User: The target is arsenate reductase from a Saprospirales bacterium: MNKIFYLSTCDTCKRILKEVQPNESIDLQDIKKLHITAAELDAIHEMVGGSYEDLMNKRARIYKLEGLKEKCLTEDNIKGWILKEYSMLKRPLAIIDGEVFTGNSKVTVADLKAKLSK

The starting nanobody, numbered sequentially like the target, is: EVQLQASGGGLVQAGGSLRLSCAASGRTDNLPVMAWFRQAPGKEREFVTAINYSSSKTSYTDSVKGRFTISRDNAKNTVYLEMNSLKPEDTAVYYCATREPIRGGPYDTERLYAYWGQGTQVTVSS

Here is the predicted structure of the unmutated complex.
């Protein structure tokens, strides 16, 4: 799987995609049009390890409205929120040659750019 | 910040057993993958084994499969490496390592590991 999950209405995602310059062999998937599946999310989580929370966008409006910071969410709850609400997926989320790059930090973007240049 | 301390190495005769420990401290509430690597004199560091904290899935390099077992104790933030049927070729400094949750990939890819212990020497005499 060589894919980048992104959100087309997110200026940060668009800037990052322009910066890292994925070629045509990389599948760019707009999560607003086609959200991540349970199978895809589970596969990515296995490659990362740890909690599904690492794949959650805690800046999403729903996260604040539902008070999720103050709740003791189970892994199933966290996974359920991400699958239910596309805005809850941390993005961009890239899977390139079996490696996962999560989020928009300067370090992660630099690493993704370097990976795509090879 | 995560600090790792590997211990349990020593001198053992071929066919013997050792148990290595890797104790994690600092930010330990969401460790994604813990791995063991080893470096023999004059050789590059190589992957030995890893365990995924979420799924408990394990991975082993072919040369240790069936002889080495990785496990963890969540209560102690400690990962163990049980080494049985030791061979002189297993002689090396053994390092434990973990990685940041923002990166994922093959367990055997050394550059994905951000935090490393100092290592513990294992010497297997013939």
């Amino acid at each position: 799987m060589n894919k980048i999950f992104y959100l087309s209405t997110c200026d940060t995602c668009k800037r990052i995609l322009k910066e890292v310059q994925p070629n045509e062999s990389i599948d760019l998937q707009d999560i607003k049009k086609l959200h991540i599946t349970a199978a895809e999310l589970d596969a990515i989580h296995e490659m990362v390890g740890g909690s599904y929370e690492d794949l959650m966008n805690k800046r999403a409006r729903i996260y604040k409205l539902e008070g999720l910071k103050e709740k003791c969410l189970t892994e199933d709850n966290i996974k359920g929120w991400i699958l239910k609400e596309y805005s809850m997926l941390k993005r961009p989320l890239a899977i390139i040659d079996g490696e996962v790059f999560t989020g928009n930090s300067k370090v992660t973007v630099a690493d993704l750019k370097a990976k795509l240049s090879k | 910040e995560v600090q790792l301390q590997a211990s349990g190495g020593g001198l053992v005769q071929a066919g013997g057993s050792l148990r290595l420990s890797c104790a994690a401290s600092g930010r330990t509430d969401n460790l994604p993958v813990m791995a063991w690597f080893r470096q023999a004199p004059g050789k590059e560091r190589e992957f030995v084994t890893a365990i995924n904290y979420s799924s408990s899935k394990t991975s082993y390099t072919d040369s240790v499969k069936g002889r080495f077992t990785i496990s963890r104790d969540n209560a102690k933030n400690t990962v163990y490496l049980e080494m049985n049927s030791l061979k002189p070729e297993d002689t090396a400094v053994y390092y434990c390592a973990t990685r940041e949750p923002i990166r994922g990939g093959p367990y055997d890819t050394e550059r994905l590991y951000a935090y490393w212990g100092q290592g513990t020497q294992v010497t297997v005499s013939s």

Advisor: All structures and binding outcomes discussed here are computed, not measured.

User: Is the binder substitution Pro106Thr affinity-enhancing, affinity-reducing or affinity-neutral?

Advisor: It is predicted to be affinity-reducing. Pro106, in CDR3, grazes target Gly98 and Glu99, while threonine grazes only Gly98. Such light contacts explain little; proline's rigid ring may help shape the loop.

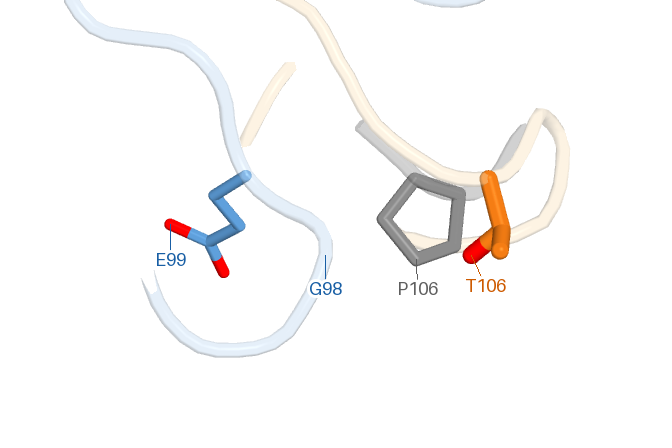
Pro106Thr, with the old side chain gray, the new one orange, and target Gly98 and Glu99 blue. Dashes in these pictures mark polar contacts in a single prediction; the text goes by what most predictions agree on, which may be fewer bonds.

User: Would one expect Tyr107Phe to bind less well than the best design so far?

Advisor: No, comparable binding is expected, and the starting design stays. Without its hydroxyl, this CDR3 residue loses a hydrogen bond to target Glu46 and only brushes Glu46 and Met47. Binder Asn30 and Ser55 also lose bonds to target Ser51 and Glu46, respectively, apparently at little cost.

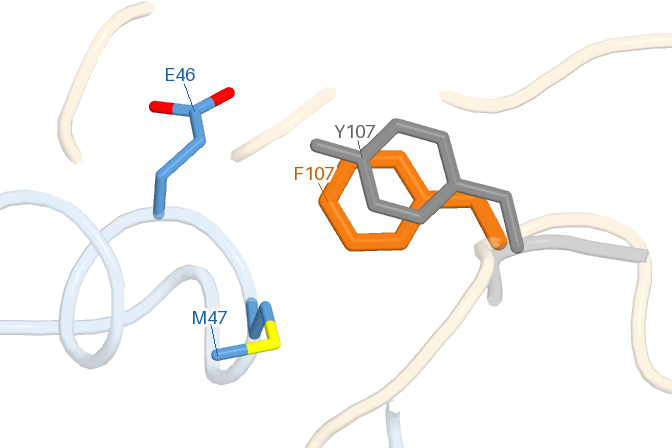
Tyr107Phe beside target Glu46 and Met47.

User: With Arg99Leu in the binder, would the complex be more or less stable?

Advisor: Less stable, by prediction. Arg99 in CDR3 hydrogen-bonds to the backbone of target Met47. Leucine's nonpolar side chain cannot, and merely skims Met47 and Val48. A backbone bond between binder Ile102 and target Thr102 also disappears.

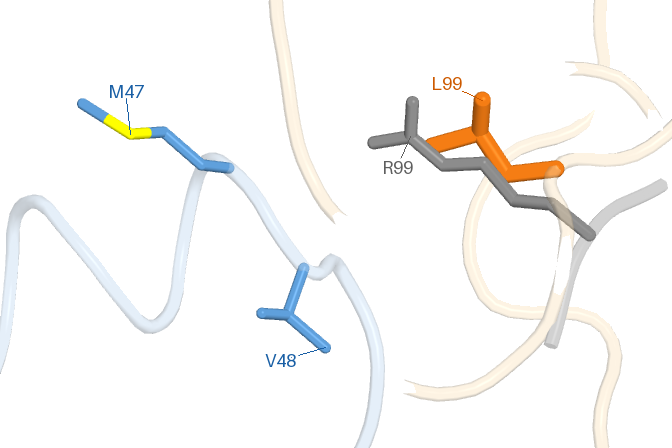
Arg99Leu beside target Met47 and Val48.

User: Sort Arg111Lys: stronger binder, weaker binder or no change?

Advisor: No change is predicted, so arginine stays. Either residue at this CDR3 position forms a salt bridge with target Glu99 near the like-charged target Lys115, suggesting that either positive side chain serves.

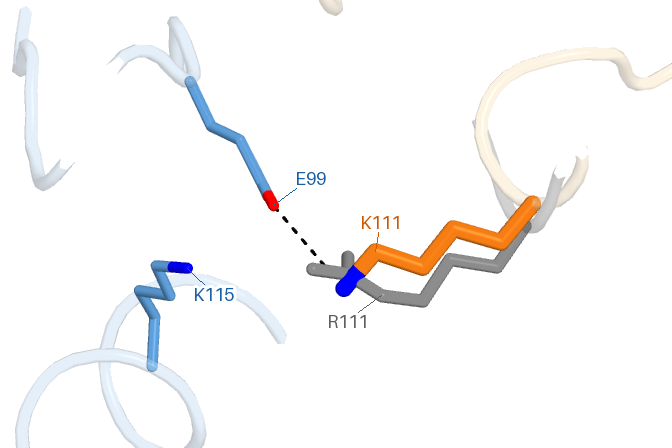
Arg111Lys with target Glu99 and Lys115.

User: How would Gly104Thr affect complex formation?

Advisor: Complex formation is predicted to be strongly disfavored. Gly104 in CDR3 makes a backbone-to-backbone hydrogen bond with target Val100. The candidate cannot be placed reliably, so its contacts are unknown, but such a close approach probably leaves no room for threonine's branched side chain.

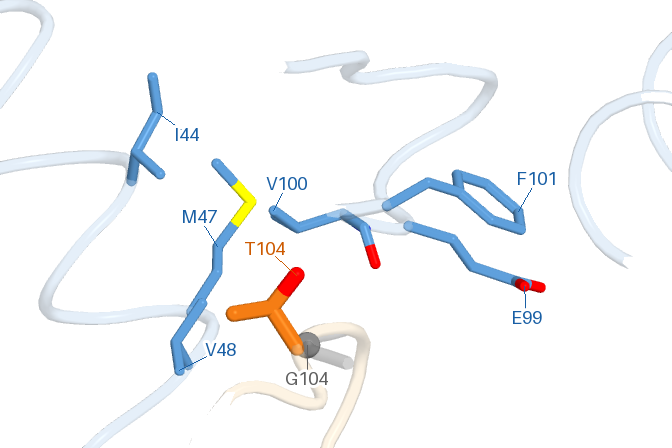
Gly104Thr overlaid on the earlier pose, with target Ile44, Met47, Val48, Glu99, Val100 and Phe101.

User: Where should Arg99Pro rank against the best design so far?

Advisor: Far below it in predicted binding, with no dependable bound arrangement. Proline cannot donate arginine's hydrogen bond to target Met47, and its constrained backbone may also distort the start of CDR3.

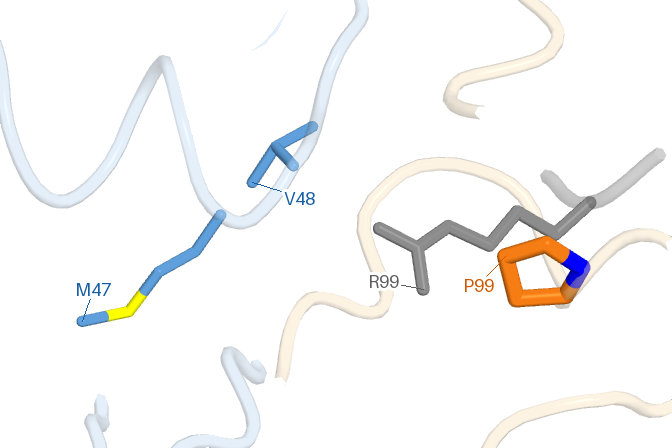
Arg99Pro near target Met47 and Val48.

User: Does Arg103Asp enhance affinity, reduce it or leave it alone?

Advisor: It greatly reduces predicted affinity. Arg103 in CDR3 forms salt bridges with target Glu99 and Asp111, hydrogen-bonds to the target's Val100 backbone and rests against its Phe101. The candidate's placement is uncertain, but short, negative aspartate would likely forfeit these contacts and repel both acids.

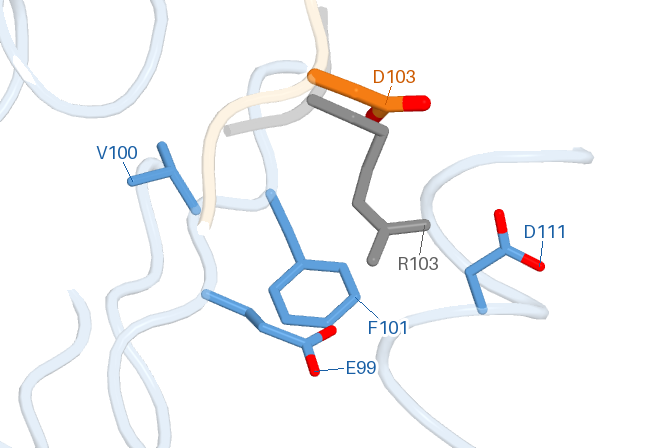
Arg103Asp overlaid on the earlier pose, with target Glu99, Val100, Phe101 and Asp111.

User: Would one anticipate weaker binding from Leu112Gln?

Advisor: Yes, weaker binding is predicted. Both leucine and glutamine at this CDR3 position make only glancing contact with target Glu99, so the contacts do not explain the loss.

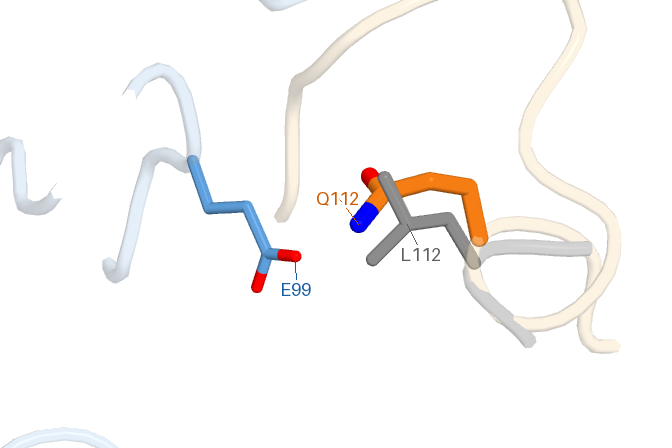
Leu112Gln beside target Glu99.

User: Would Pro32His make the complex more or less stable?

Advisor: Much less stable, as modelled. Pro32 in CDR1 lies against target Gly49. Histidine keeps that contact, reaches target Gly50 and hydrogen-bonds to target Asp54, but binder Asn30 loses its bonds to the target's Asp54 and Ser51 backbone. The larger ring may disturb the fit despite making new contacts.

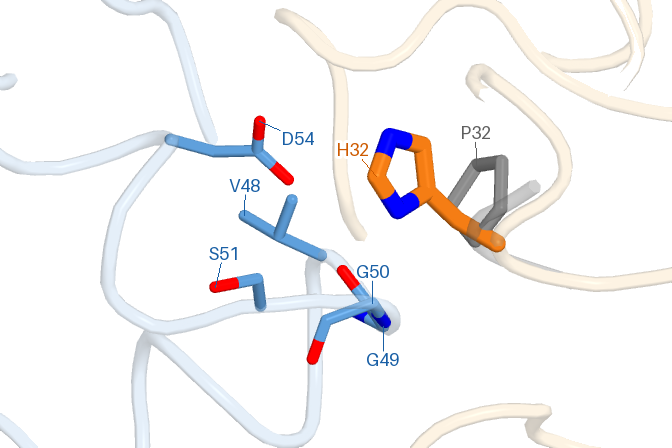
Pro32His with target Val48, Gly49, Gly50, Ser51 and Asp54.

User: Which bin suits Ser54Arg: stronger, weaker or unchanged binding?

Advisor: Unchanged, by prediction, so serine stays. Ser54 in CDR2 hydrogen-bonds to target His45 and the Gly50 backbone. Arginine instead leans on target Ser51 and Glu75, while binder Asn30 gains contact with Gly50. The new packing may offset the lost bonds.

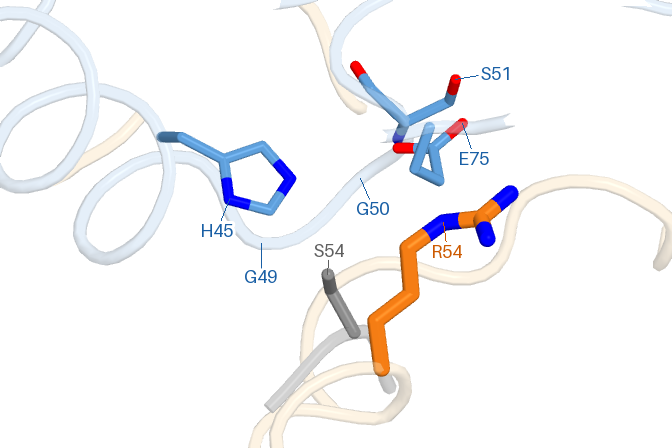
Ser54Arg with target His45, Gly49, Gly50, Ser51 and Glu75.

User: Predict the effect of Arg99Ile on complex formation.

Advisor: It is predicted to be strongly disfavored, and no trustworthy binding geometry emerges. Isoleucine's side chain cannot replace the hydrogen bond to target Met47, which plausibly accounts for part of the loss.

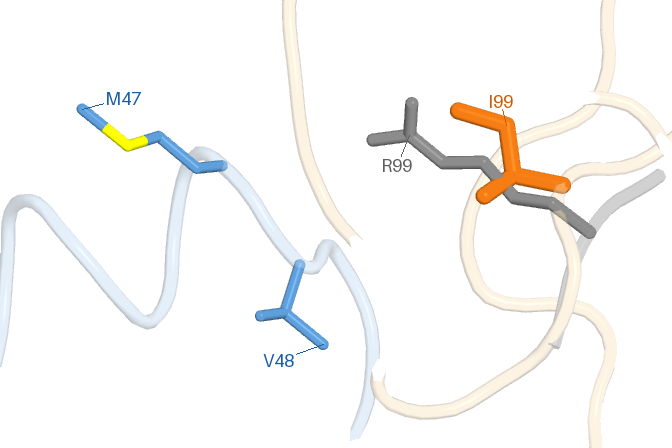
Arg99Ile beside target Met47 and Val48.

User: How does Arg103Phe rank against the best design so far?

Advisor: Far below it in computed binding, with no reliable placement. Phenylalanine could in principle pack against target Phe101, but cannot form salt bridges with target Glu99 and Asp111. Together with the aspartate result, this suggests that arginine's charge and hydrogen bonding matter.

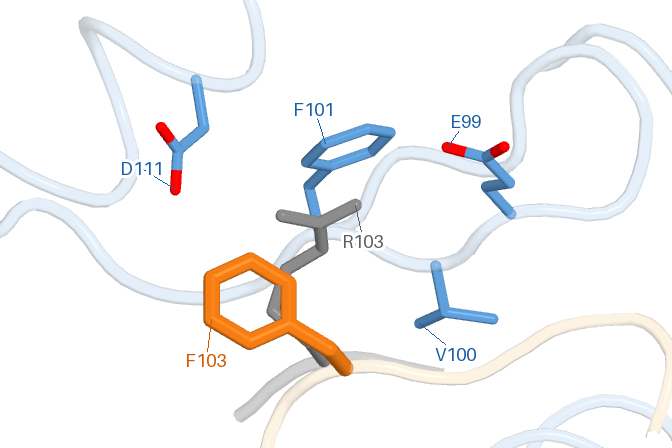
Arg103Phe with target Glu99, Val100, Phe101 and Asp111.

User: Categorize Arg99Met: affinity-enhancing, affinity-reducing or neutral?

Advisor: Affinity-reducing, the prediction says. Methionine is long and flexible like arginine, yet loses the bond to target Met47 and finds no lasting contact. Binder Asn52 loses a bond to target Glu46, and binder Ile102 its backbone pairing with target Thr102. Length alone seems insufficient.

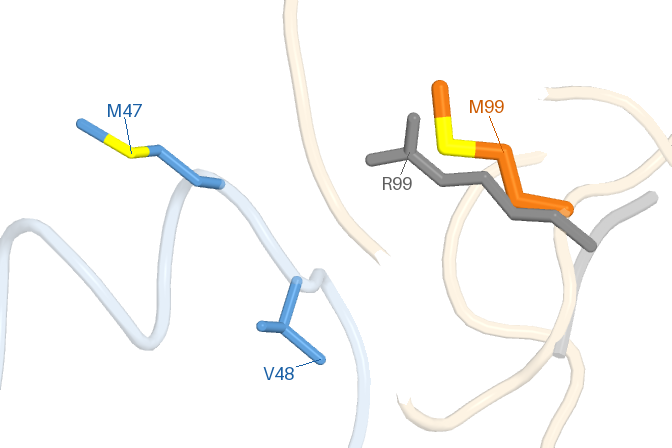
Arg99Met near target Met47 and Val48.

User: Would one expect Ile102Asn to bind less well than the best design so far?

Advisor: No, better binding is expected, and this candidate becomes the best design so far. Asparagine keeps the hydrogen bonds from this CDR3 position's backbone to target Thr102 and adds one to target Thr108, probably because its amide suits that polar neighbor. Around target Glu46, binder Lys57 gains a salt bridge while binder Asn52 and Ser55 lose hydrogen bonds, so the benefit may not be purely local.

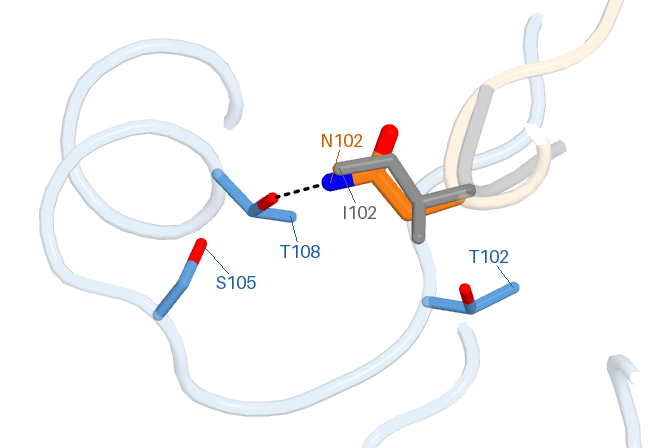
Ile102Asn with target Thr102, Ser105 and Thr108.

User: If Ser55Gly is added, is the complex more or less stable?

Advisor: More stable, by prediction, so it is carried forward with Ile102Asn. Ser55 in CDR2 now only grazes target Glu46, and glycine has no persistent contact. Elsewhere, binder Asn30 bonds to target Glu53 instead of Asp54, binder Tyr53 settles against target Ser51, and binder Arg99 gains a bond to the target's Val48 backbone. Binder Pro32 loses its packing, and binder Ser54 its backbone bond, with target Gly49. Glycine's flexibility may let the loops reseat.

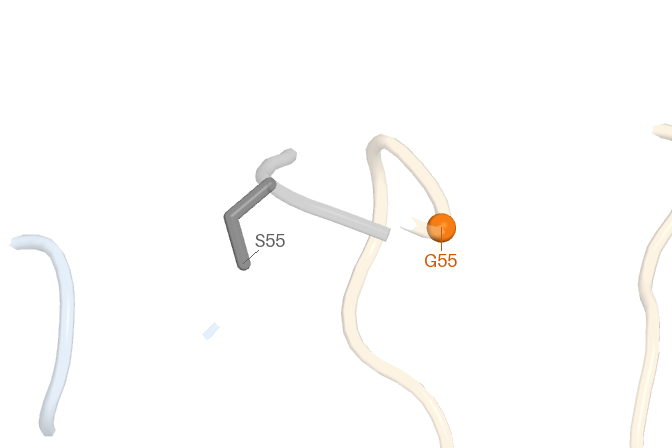
Ser55Gly, with the old binder overlaid on the new pose.

User: On this background, sort Arg99Ile: stronger binder, weaker binder or no change?

Advisor: A weaker binder is predicted, so arginine stays. The bonds to the backbones of target Met47 and Val48 vanish, and isoleucine holds no stable contact. Binder Pro101 leaves target Asp54, binder Asn102 bonds to target Lys90 instead of Thr108, and binder Tyr107 gains a bond to the target's Glu46 backbone. These new bonds apparently fail to compensate.

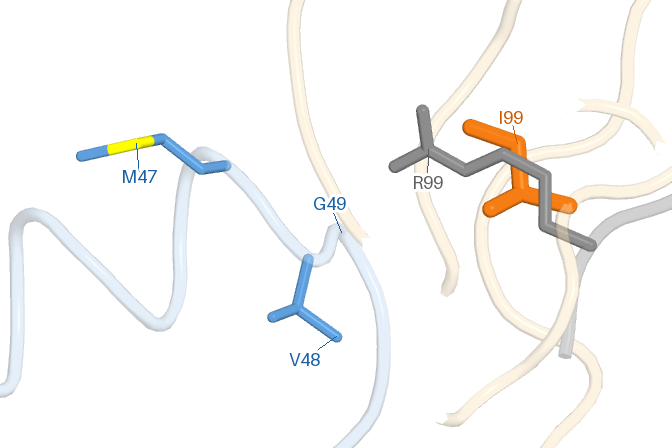
Arg99Ile with target Met47, Val48 and Gly49.

User: Which design is best overall, and what does this target want from a binder?

Advisor: The best design carries Ile102Asn and Ser55Gly. It is predicted to bind far better than the start, with a confidently modelled interface: EVQLQASGGGLVQAGGSLRLSCAASGRTDNLPVMAWFRQAPGKEREFVTAINYSGSKTSYTDSVKGRFTISRDNAKNTVYLEMNSLKPEDTAVYYCATREPNRGGPYDTERLYAYWGQGTQVTVSS

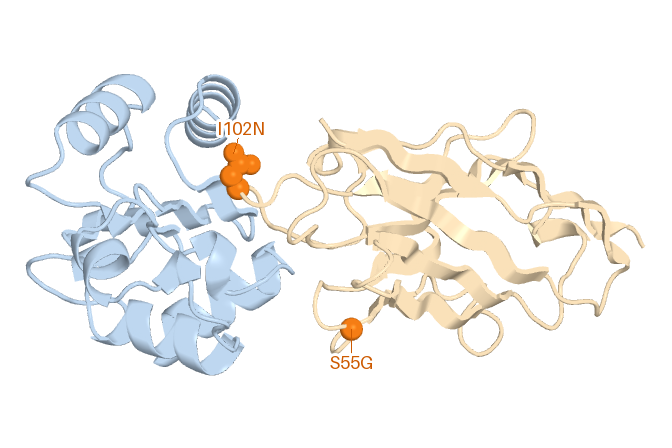
The final complex, with the target pale blue, the binder pale orange, and Ile102Asn and Ser55Gly marked by orange spheres.

The predictions favor a CDR3 that meets the target backbone to backbone, with binder Asn102, Gly104 and Gly105 bonding to target Thr102, Val100 and Met47, respectively. They favor arginine at binder position 99, donating hydrogen bonds to the target backbone at Met47 and Val48, and at 103, bridging target Glu99 and Asp111. Binder position 102 benefits from a polar amide that reaches target Thr108, while 111 accepts arginine or lysine opposite Glu99.

In CDR2, they favor glycine at 55, with binder Asn52 and Tyr53 against the target loop around Gly49 and binder Lys57 paired with target Glu46. The binder also tolerates Ser54Arg and Tyr107Phe.

The predictions argue against nonpolar residues at binder position 99, acidic or aromatic replacements at 103, and added bulk at 104 or 32. They also favor keeping binder Pro106 and Leu112, even though both make only light contact with the target.